Side-chain preferences of a nanobody designed against bacterial ribosomal protein uL18

The target, large ribosomal subunit protein uL18, has the sequence: MPSQKVQAKNRRHQRSIGRMHGTVDKPRLVIYRSNTAMYAQLIDDNTGKALAAASDMKMKSGTKMEKAKNVGTDLAKKALEAKITTCVFDRNGLKYHGRVKAVAEGAREGGLKF

The starting binder, a nanobody of 123 residues, has the sequence: EVQLVESGGGLVKPGGSLRLSCAASGFTVRTNVMAWFRQAPGKEREFVSAILPGGMTNYADSVKGRFTISRDNAKNSLYLQMNSLRAEDTAVYYCAADFDGDKVDSPSSYDVWGQGTLVTVSS

Predicted starting complex, target first:
Amino acid sequence: MPSQKVQAKNRRHQRSIGRMHGTVDKPRLVIYRSNTAMYAQLIDDNTGKALAAASDMKMKSGTKMEKAKNVGTDLAKKALEAKITTCVFDRNGLKYHGRVKAVAEGAREGGLKF
Amino acid sequence: EVQLVESGGGLVKPGGSLRLSCAASGFTVRTNVMAWFRQAPGKEREFVSAILPGGMTNYADSVKGRFTISRDNAKNSLYLQMNSLRAEDTAVYYCAADFDGDKVDSPSSYDVWGQGTLVTVSS
């Protein structure tokens, strides 16, 4: 029972990455979180490397929502410096609200199109 | 079949170093959140470190500056380099994988666990 659920979850995850495949020209934007931080990465799935990344681990001030929005704007700034203007947003099962939404909105305001 | 197998645990003196390995099969470490947790006798399993698919890392405060998480995508393996070991680092260390990438420091988010490798730090 647990093994079947885990294998099914693994297959769904692999299919999702295949459908949301990031490239150097249009990378996959993925958001992760921890108890203390938000993370955002632009991934080239051909190489498995992040073309840009940002987090709020070292941000000392601001609310969690403000810090999440700054993660998005920081990510977009790094992306534009690397000449990346578009991405595919992979919610990775996260609901589009709260800090996840703040990261995405910050990235759009910073110049990423998705 | 999805599996994680840890190795590299053992007895080490305080101040010493140890490198843990975790071999994955049935999925790739590159595309998933990978983590180390540990459990000391009589205590709850606690977060040690995670590495995200894009390479960003997170560490528990108690291990920052002493432990380094890494992975080798070609060998499909995860590593934990442990330096400046202390008696309180004594625990069973677990490798774990999270396919959905939710809370990277919560044990309940992880889908696959190894059976653990014992690290004892003692004189």

The site on the target spans a helix bearing Lys9, Asn10 and His13, strands bearing Tyr32, Arg33, Tyr39 and Gln41, and a loop at Ser34 and Asn35. The binder's CDR1 lies mainly against the helix, CDR2 covers the strands, and CDR3 reaches all three parts. Numbering is sequential along each chain and follows no antibody scheme.

All structures and effects on binding are computed predictions, not measurements. Each mutant is built on and compared with the reference, the best design so far. Changed residues always belong to the binder, and the partners they touch to the target.

The first mutant has leucine in place of Gly26, whose backbone hydrogen-bonds to target Asn10, and proline in place of Asn58, which rests on and hydrogen-bonds to target Tyr39. It is predicted to be a better binder than the starting design and becomes the reference. Leu26 only grazes Asn10, while Pro58 still lies against Tyr39. Proline may stiffen this end of CDR2, though either change could be responsible.

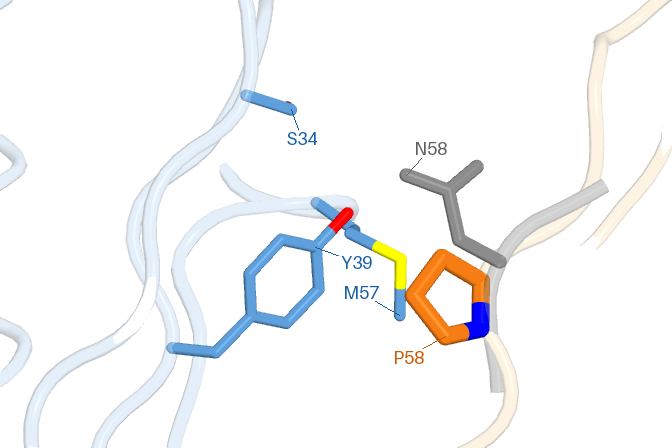
Proline in place of Asn58 near target Tyr39, with the old side chain gray, the new one orange and target residues blue. In every panel, a dashed line is a polar contact in that particular model; a bond that most other predictions lack is treated as absent in the text.

Serine in place of Val104 alters a CDR3 residue that sits on target Tyr32 and pairs its backbone with that of Arg33. The change appears detrimental to modelled binding and is dropped. Ser104 makes a backbone hydrogen bond to Tyr32 and leans on Arg33, while the binder shifts and CDR1 loses its bonds to target His13. A nonpolar side chain here probably helps hold the binder in register.

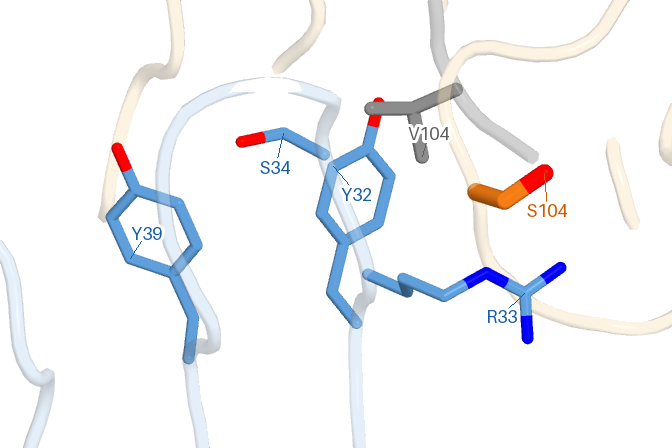
Serine in place of Val104, with target Tyr32, Arg33 and Tyr39.

Leucine in place of Asp102 removes a salt bridge with target Arg33. Predicted affinity stays about the same, and the reference stands. Leu102 forms a backbone hydrogen bond to Arg33 and touches target Leu94, which may offset the lost charge pair.

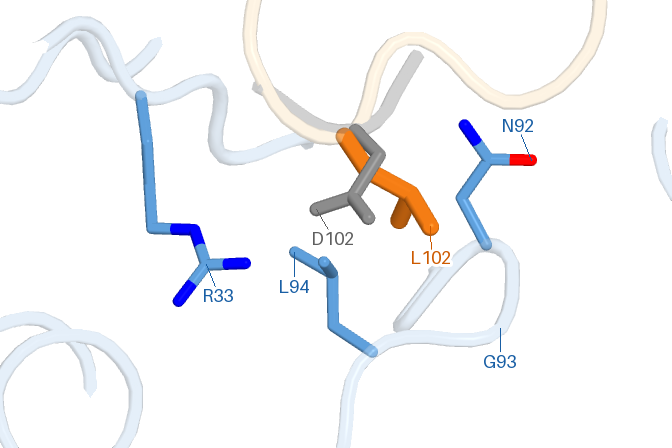
Leucine in place of Asp102, with target Arg33 and Leu94.

The next mutant has serine in place of Thr31, which contacts target His13, Gln14 and Ile17, and isoleucine in place of Val104, on target Tyr32. Its computed binding is on par with the reference, which is retained. Ser31 keeps the hydrogen bonds but loses Ile17, and Ile104 trades Tyr32 for Ser34 and Tyr39. These conservative changes may each be neutral, or may cancel.

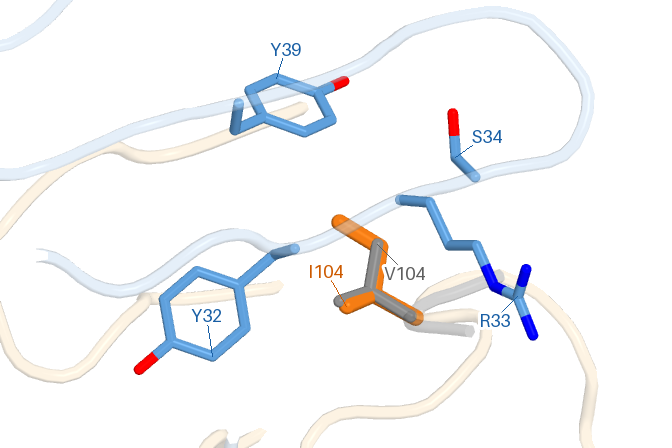
Isoleucine in place of Val104, with target Tyr32, Ser34 and Tyr39.

In CDR2, Leu52 lies against target Tyr32 and Tyr39, and the backbone of Gly54 bonds to target Gln41. Isoleucine in place of Leu52 with arginine in place of Gly54 appears highly detrimental to predicted binding, and neither is kept. No reliable arrangement of the complex emerges, so contacts cannot explain the loss.

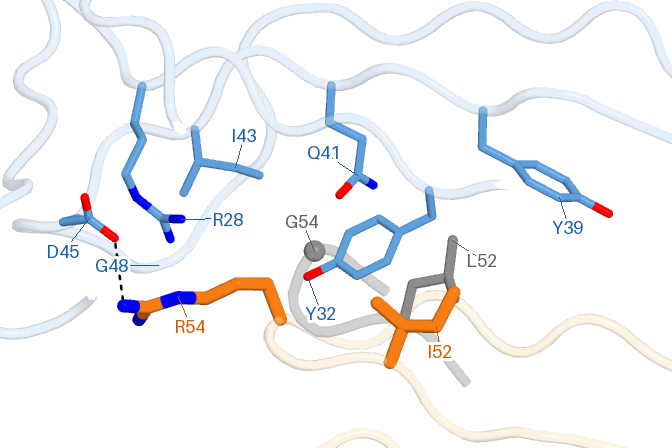
Isoleucine in place of Leu52 and arginine in place of Gly54, with target Tyr32, Tyr39 and Gln41.

Alanine in place of Pro53, which rests on target Tyr32, comes with glutamate in place of Asp105, which touches target Ser34 and bonds to the backbone of Asn35. The pair weakens predicted affinity and is set aside. Ala53 makes a backbone hydrogen bond to Tyr32, Glu105 leaves Asn35 for Thr36, and binder Val104 loses Tyr32. Thinner packing on the tyrosine or the longer acid's reach could be the cause.

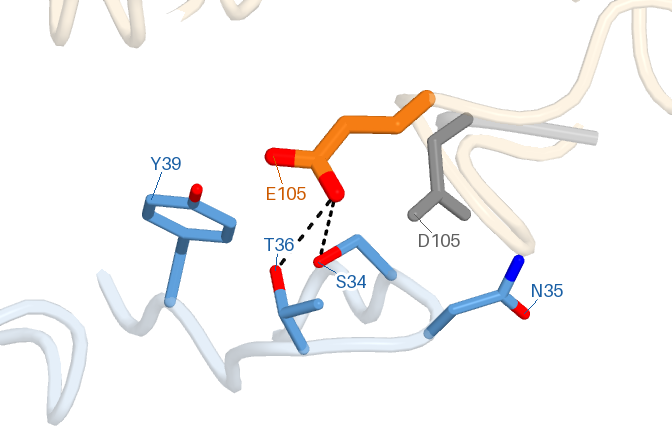
Glutamate in place of Asp105, with target Ser34, Asn35 and Thr36.

Serine in place of Thr31, on the target helix, now accompanies glutamate in place of Lys103, which touches target Arg33 and hydrogen-bonds to Asn35. This mutant is expected to bind far more poorly than the reference and is discarded. Its placement on the target is uncertain. Because Ser31 is tolerated in an earlier pairing, suspicion falls on the charge reversal.

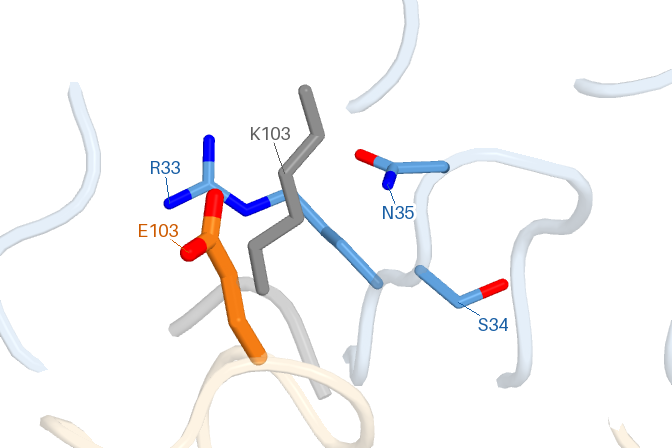
Glutamate in place of Lys103, with target Arg33, Ser34 and Asn35.

Valine in place of Pro53 and isoleucine in place of Val104 alter two residues that both rest on target Tyr32. Together they appear beneficial to modelled binding, and this mutant becomes the reference. Both keep Tyr32, while Val53 adds target Ile43 and Ile104 adds Ser34 and Tyr39. Fuller nonpolar cover of the strands is a plausible reason. Ile104 brings no gain alongside Ser31, so Val53 or the combination may be what matters.

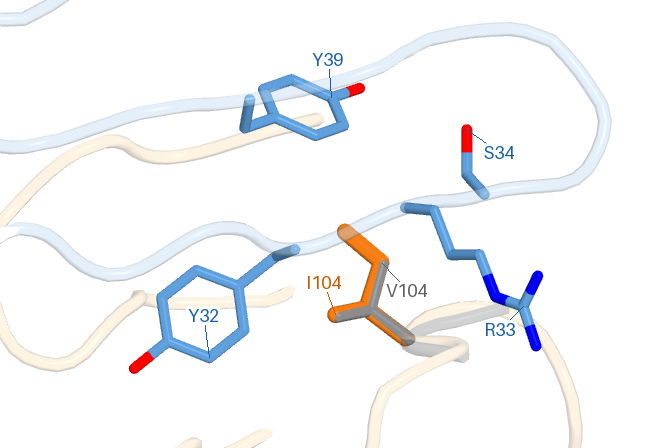
Isoleucine in place of Val104, with target Tyr32, Arg33, Ser34 and Tyr39.

In this reference, the backbone of Gly54 bonds to both target Gln41 and the backbone of Ala50. Histidine in place of Gly54 greatly weakens predicted affinity and is not kept. The ring contacts target Ile43 and Ala50, but the glycine's hydrogen bonds vanish, as do those from binder Gly55 and Met56 to Gln41. A side chain here seems to pry the loop away from the strand.

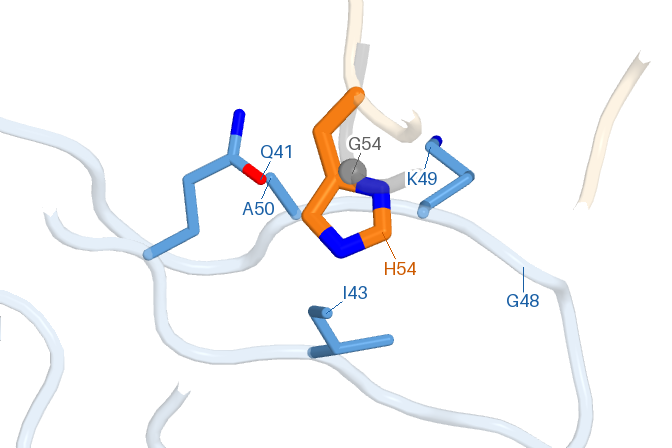
Histidine in place of Gly54, with target Gln41, Ile43 and Ala50.

Another mutant has tyrosine in place of the binder's Asn32, a hydrogen-bond partner of target His13, and isoleucine in place of Leu52, on target Tyr32 and Tyr39. It is predicted to be a far poorer binder, and the reference stands. The new tyrosine bonds to Asn10 and Gln14 and lies on His13, where binder Phe99 loses its packing. Ile52 keeps both tyrosine contacts, but binder Gly55 and Met56 lose their bonds to Gln41. Either crowding at the helix or a branched residue distorting CDR2 could account for this.

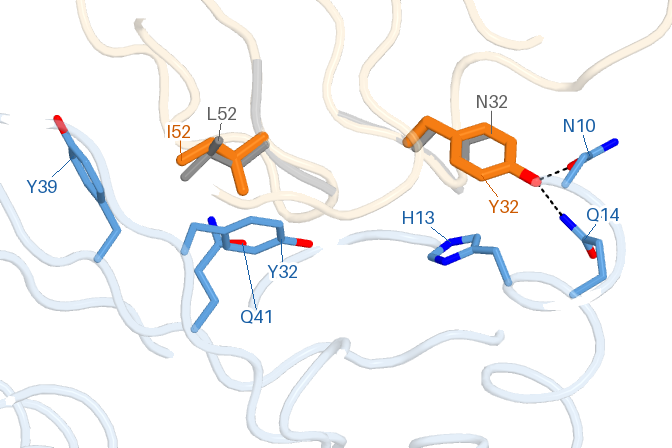
Tyrosine in place of Asn32 and isoleucine in place of Leu52, with target His13, Tyr32 and Tyr39.

Valine in place of Gly54, the partner of target Gln41 and Ala50, is paired with arginine in place of Lys103, now against target Ser34 and Asn35. The pair appears very harmful to computed binding and is dropped. The complex cannot be modelled with confidence, although the histidine mutant makes the loss of glycine the likelier cause.

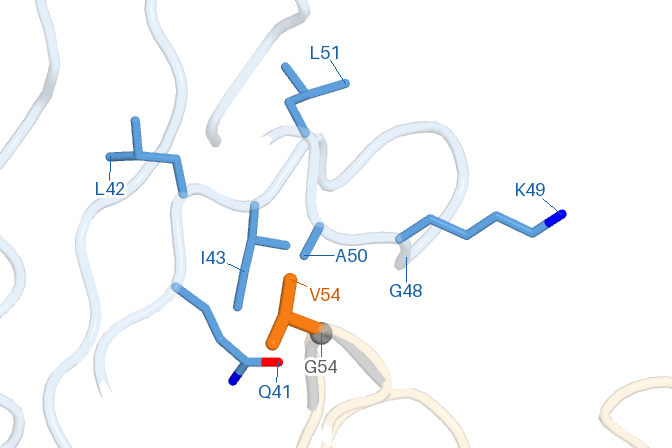
Valine in place of Gly54, laid onto the reference's pose, with target Gln41, Ile43 and Ala50.

Tyrosine in place of Thr31, which contacts target His13 and Ile17, comes with isoleucine in place of Gly54, beside target Gln41. Predicted affinity falls sharply, and neither change is kept. There is no dependable structure to interpret, but bulk at position 54 is again a suspect.

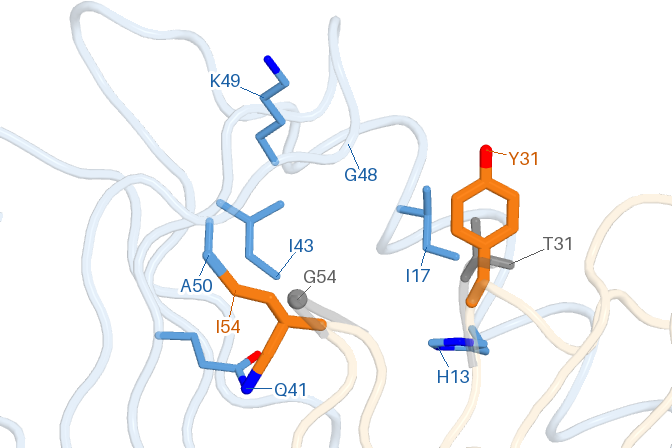
Tyrosine in place of Thr31 and isoleucine in place of Gly54, with target His13, Ile17 and Gln41.

Aspartate in place of Pro58 and arginine in place of Ile104 change two residues that touch target Tyr39. The mutant is expected to bind far less well than the reference and is discarded. Asp58 rests on and hydrogen-bonds to Tyr39, while Arg104 keeps Tyr32 and the backbone pairing with Arg33 but gives up Ser34 and Tyr39. Charges may suit this aromatic patch poorly, particularly a positive one beside target Arg33, though the two effects cannot be separated.

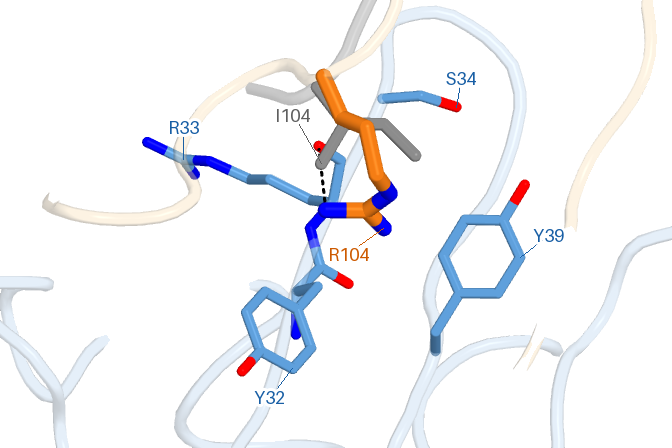
Arginine in place of Ile104, with target Tyr32, Arg33 and Tyr39.

Glutamine in place of Gly54 puts a flexible polar side chain where the backbone meets target Gln41 and Ala50. This single change appears strongly detrimental to predicted binding and is dropped. The binder finds no convincing placement. Since chemically different replacements fare alike, the position probably needs glycine's small size or backbone freedom.

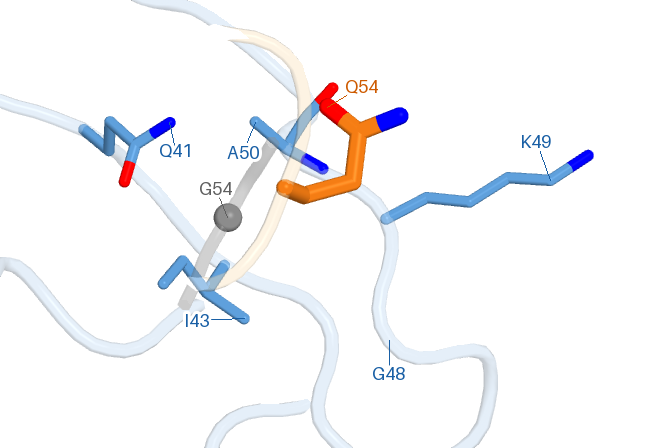
Glutamine in place of Gly54, with target Gln41, Ile43 and Ala50.

Histidine in place of Leu26, which just brushes target Asn10, accompanies tyrosine in place of Gly54, at target Gln41 and Ala50. Computed affinity is much weaker, and the reference stays. His26 remains at the margin. Tyr54 lies on target Ile43, Gly48 and Lys49, and binder Val53 gains a backbone bond to Gln41, but positions 54 to 56 lose theirs. The added packing apparently cannot replace that network.

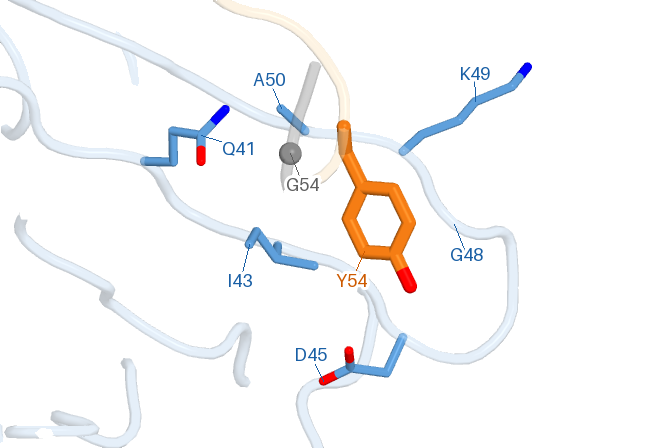
Tyrosine in place of Gly54, with target Gln41, Ile43, Gly48 and Lys49.

Glutamate in place of Leu52 changes the side chain lying on target Tyr32 and Tyr39. The mutant is predicted to be a much poorer binder and is set aside. Its contacts cannot be assigned reliably, but burying a carboxylate against aromatic rings would likely cost hydration with little in return.

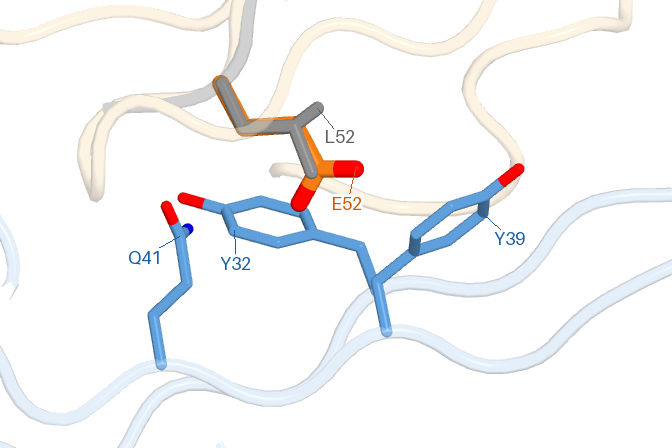
Glutamate in place of Leu52, laid onto the reference's pose, with target Tyr32, Tyr39 and Gln41.

Aspartate next stands in place of both Asn32, which bonds to target His13, and Phe99, which spans target Val6, Lys9, Asn10 and His13. The pair appears detrimental to modelled binding and is not kept. The binder shifts, leaving Asp99 only fleeting contact with target Tyr32 and Asn92. Asp32 forms a salt bridge with target Arg28 but nears target Asp90, and binder Arg30 approaches Arg28. Lost helix packing and these like-charge encounters probably outweigh the new bridge.

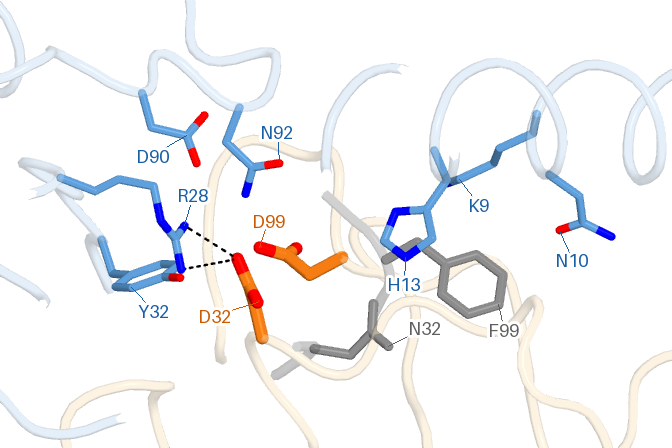
Aspartate in place of Asn32 and Phe99, with target His13, Arg28 and Asp90.

Glycine in place of Asp100 removes a residue that forms a salt bridge with target Lys9 and a backbone hydrogen bond to Asn92. The change improves predicted affinity, and the mutant becomes the reference. Gly100 scarcely reaches either partner. Binder Thr31 gains a bond to Gln14 but loses Ile17, and binder Phe99 loses its backbone bond to His13. These contacts do not explain the gain, though glycine may relieve strain in CDR3.

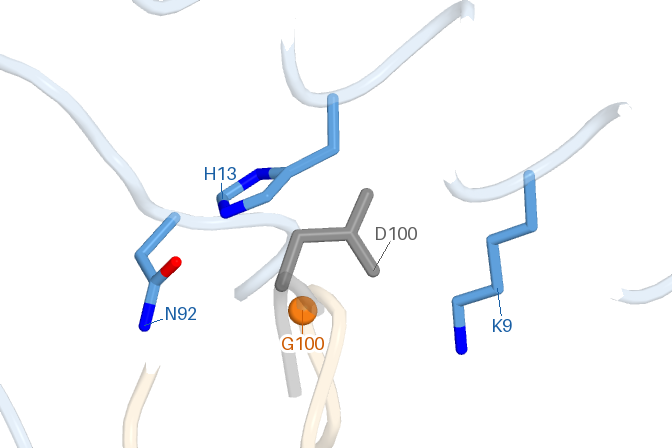
Glycine in place of Asp100, with target Lys9, His13 and Asn92.

Tyrosine in place of Val33, which touches target Tyr32, is combined with leucine in place of Gly100, near target Lys9. This mutant is expected to bind far more poorly than the reference and is discarded. Binder Tyr33 still meets target Tyr32, and Leu100 lies against Lys9, Arg12 and His13. The contacts show no obvious defect, although either larger side chain might crowd the interface.

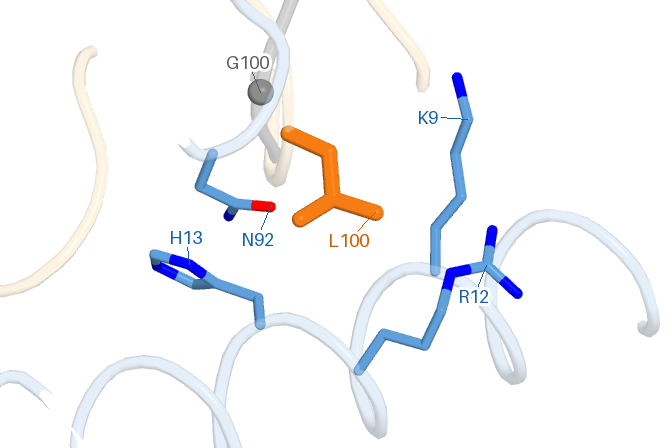
Leucine in place of Gly100, with target Lys9, Arg12 and His13.

The best design overall carries Leu26, Val53, Pro58, Gly100 and Ile104. It is predicted to bind far better than the starting nanobody, and its interface is modelled with confidence.

Its sequence is: EVQLVESGGGLVKPGGSLRLSCAASLFTVRTNVMAWFRQAPGKEREFVSAILVGGMTPYADSVKGRFTISRDNAKNSLYLQMNSLRAEDTAVYYCAADFGGDKIDSPSSYDVWGQGTLVTVSS

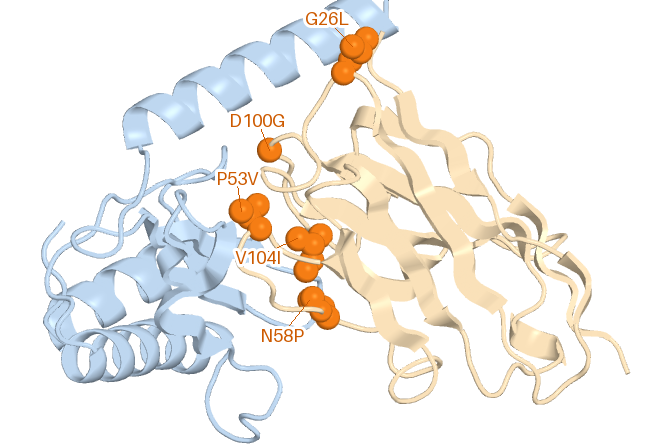
The final complex, with the target pale blue, the binder pale orange and side chains that differ from the start as orange spheres.

The predictions favor, most consistently, a CDR2 whose backbone at positions 54 to 56 can bond to target Gln41, with Gly54 also pairing with Ala50. Around target Tyr32, Tyr39 and Ile43 they favor moderately sized nonpolar side chains, here the binder's Val33, Leu52, Val53, Pro58 and Ile104. On the target helix, the favored binder keeps aromatic Phe99, small hydrogen-bonding residues at 31 and 32, and Asp111 opposite Lys9, with glycine at 100. Binder Lys103 and Asp105 supply polar contacts to the target loop, whereas the salt bridge from Asp102 appears replaceable.

The predictions disfavor every side chain tried at binder position 54, an acid at 52 and serine at 104. Less certainly, because the changes come in pairs, they also argue against isoleucine at 52, bulk at 32, 33 or 100, acids at 32, 58, 99 or 103, and arginine at 104. Modelled binding to this target seems to depend more on preserving backbone hydrogen bonds and close nonpolar packing along the strands than on adding contacts or salt bridges.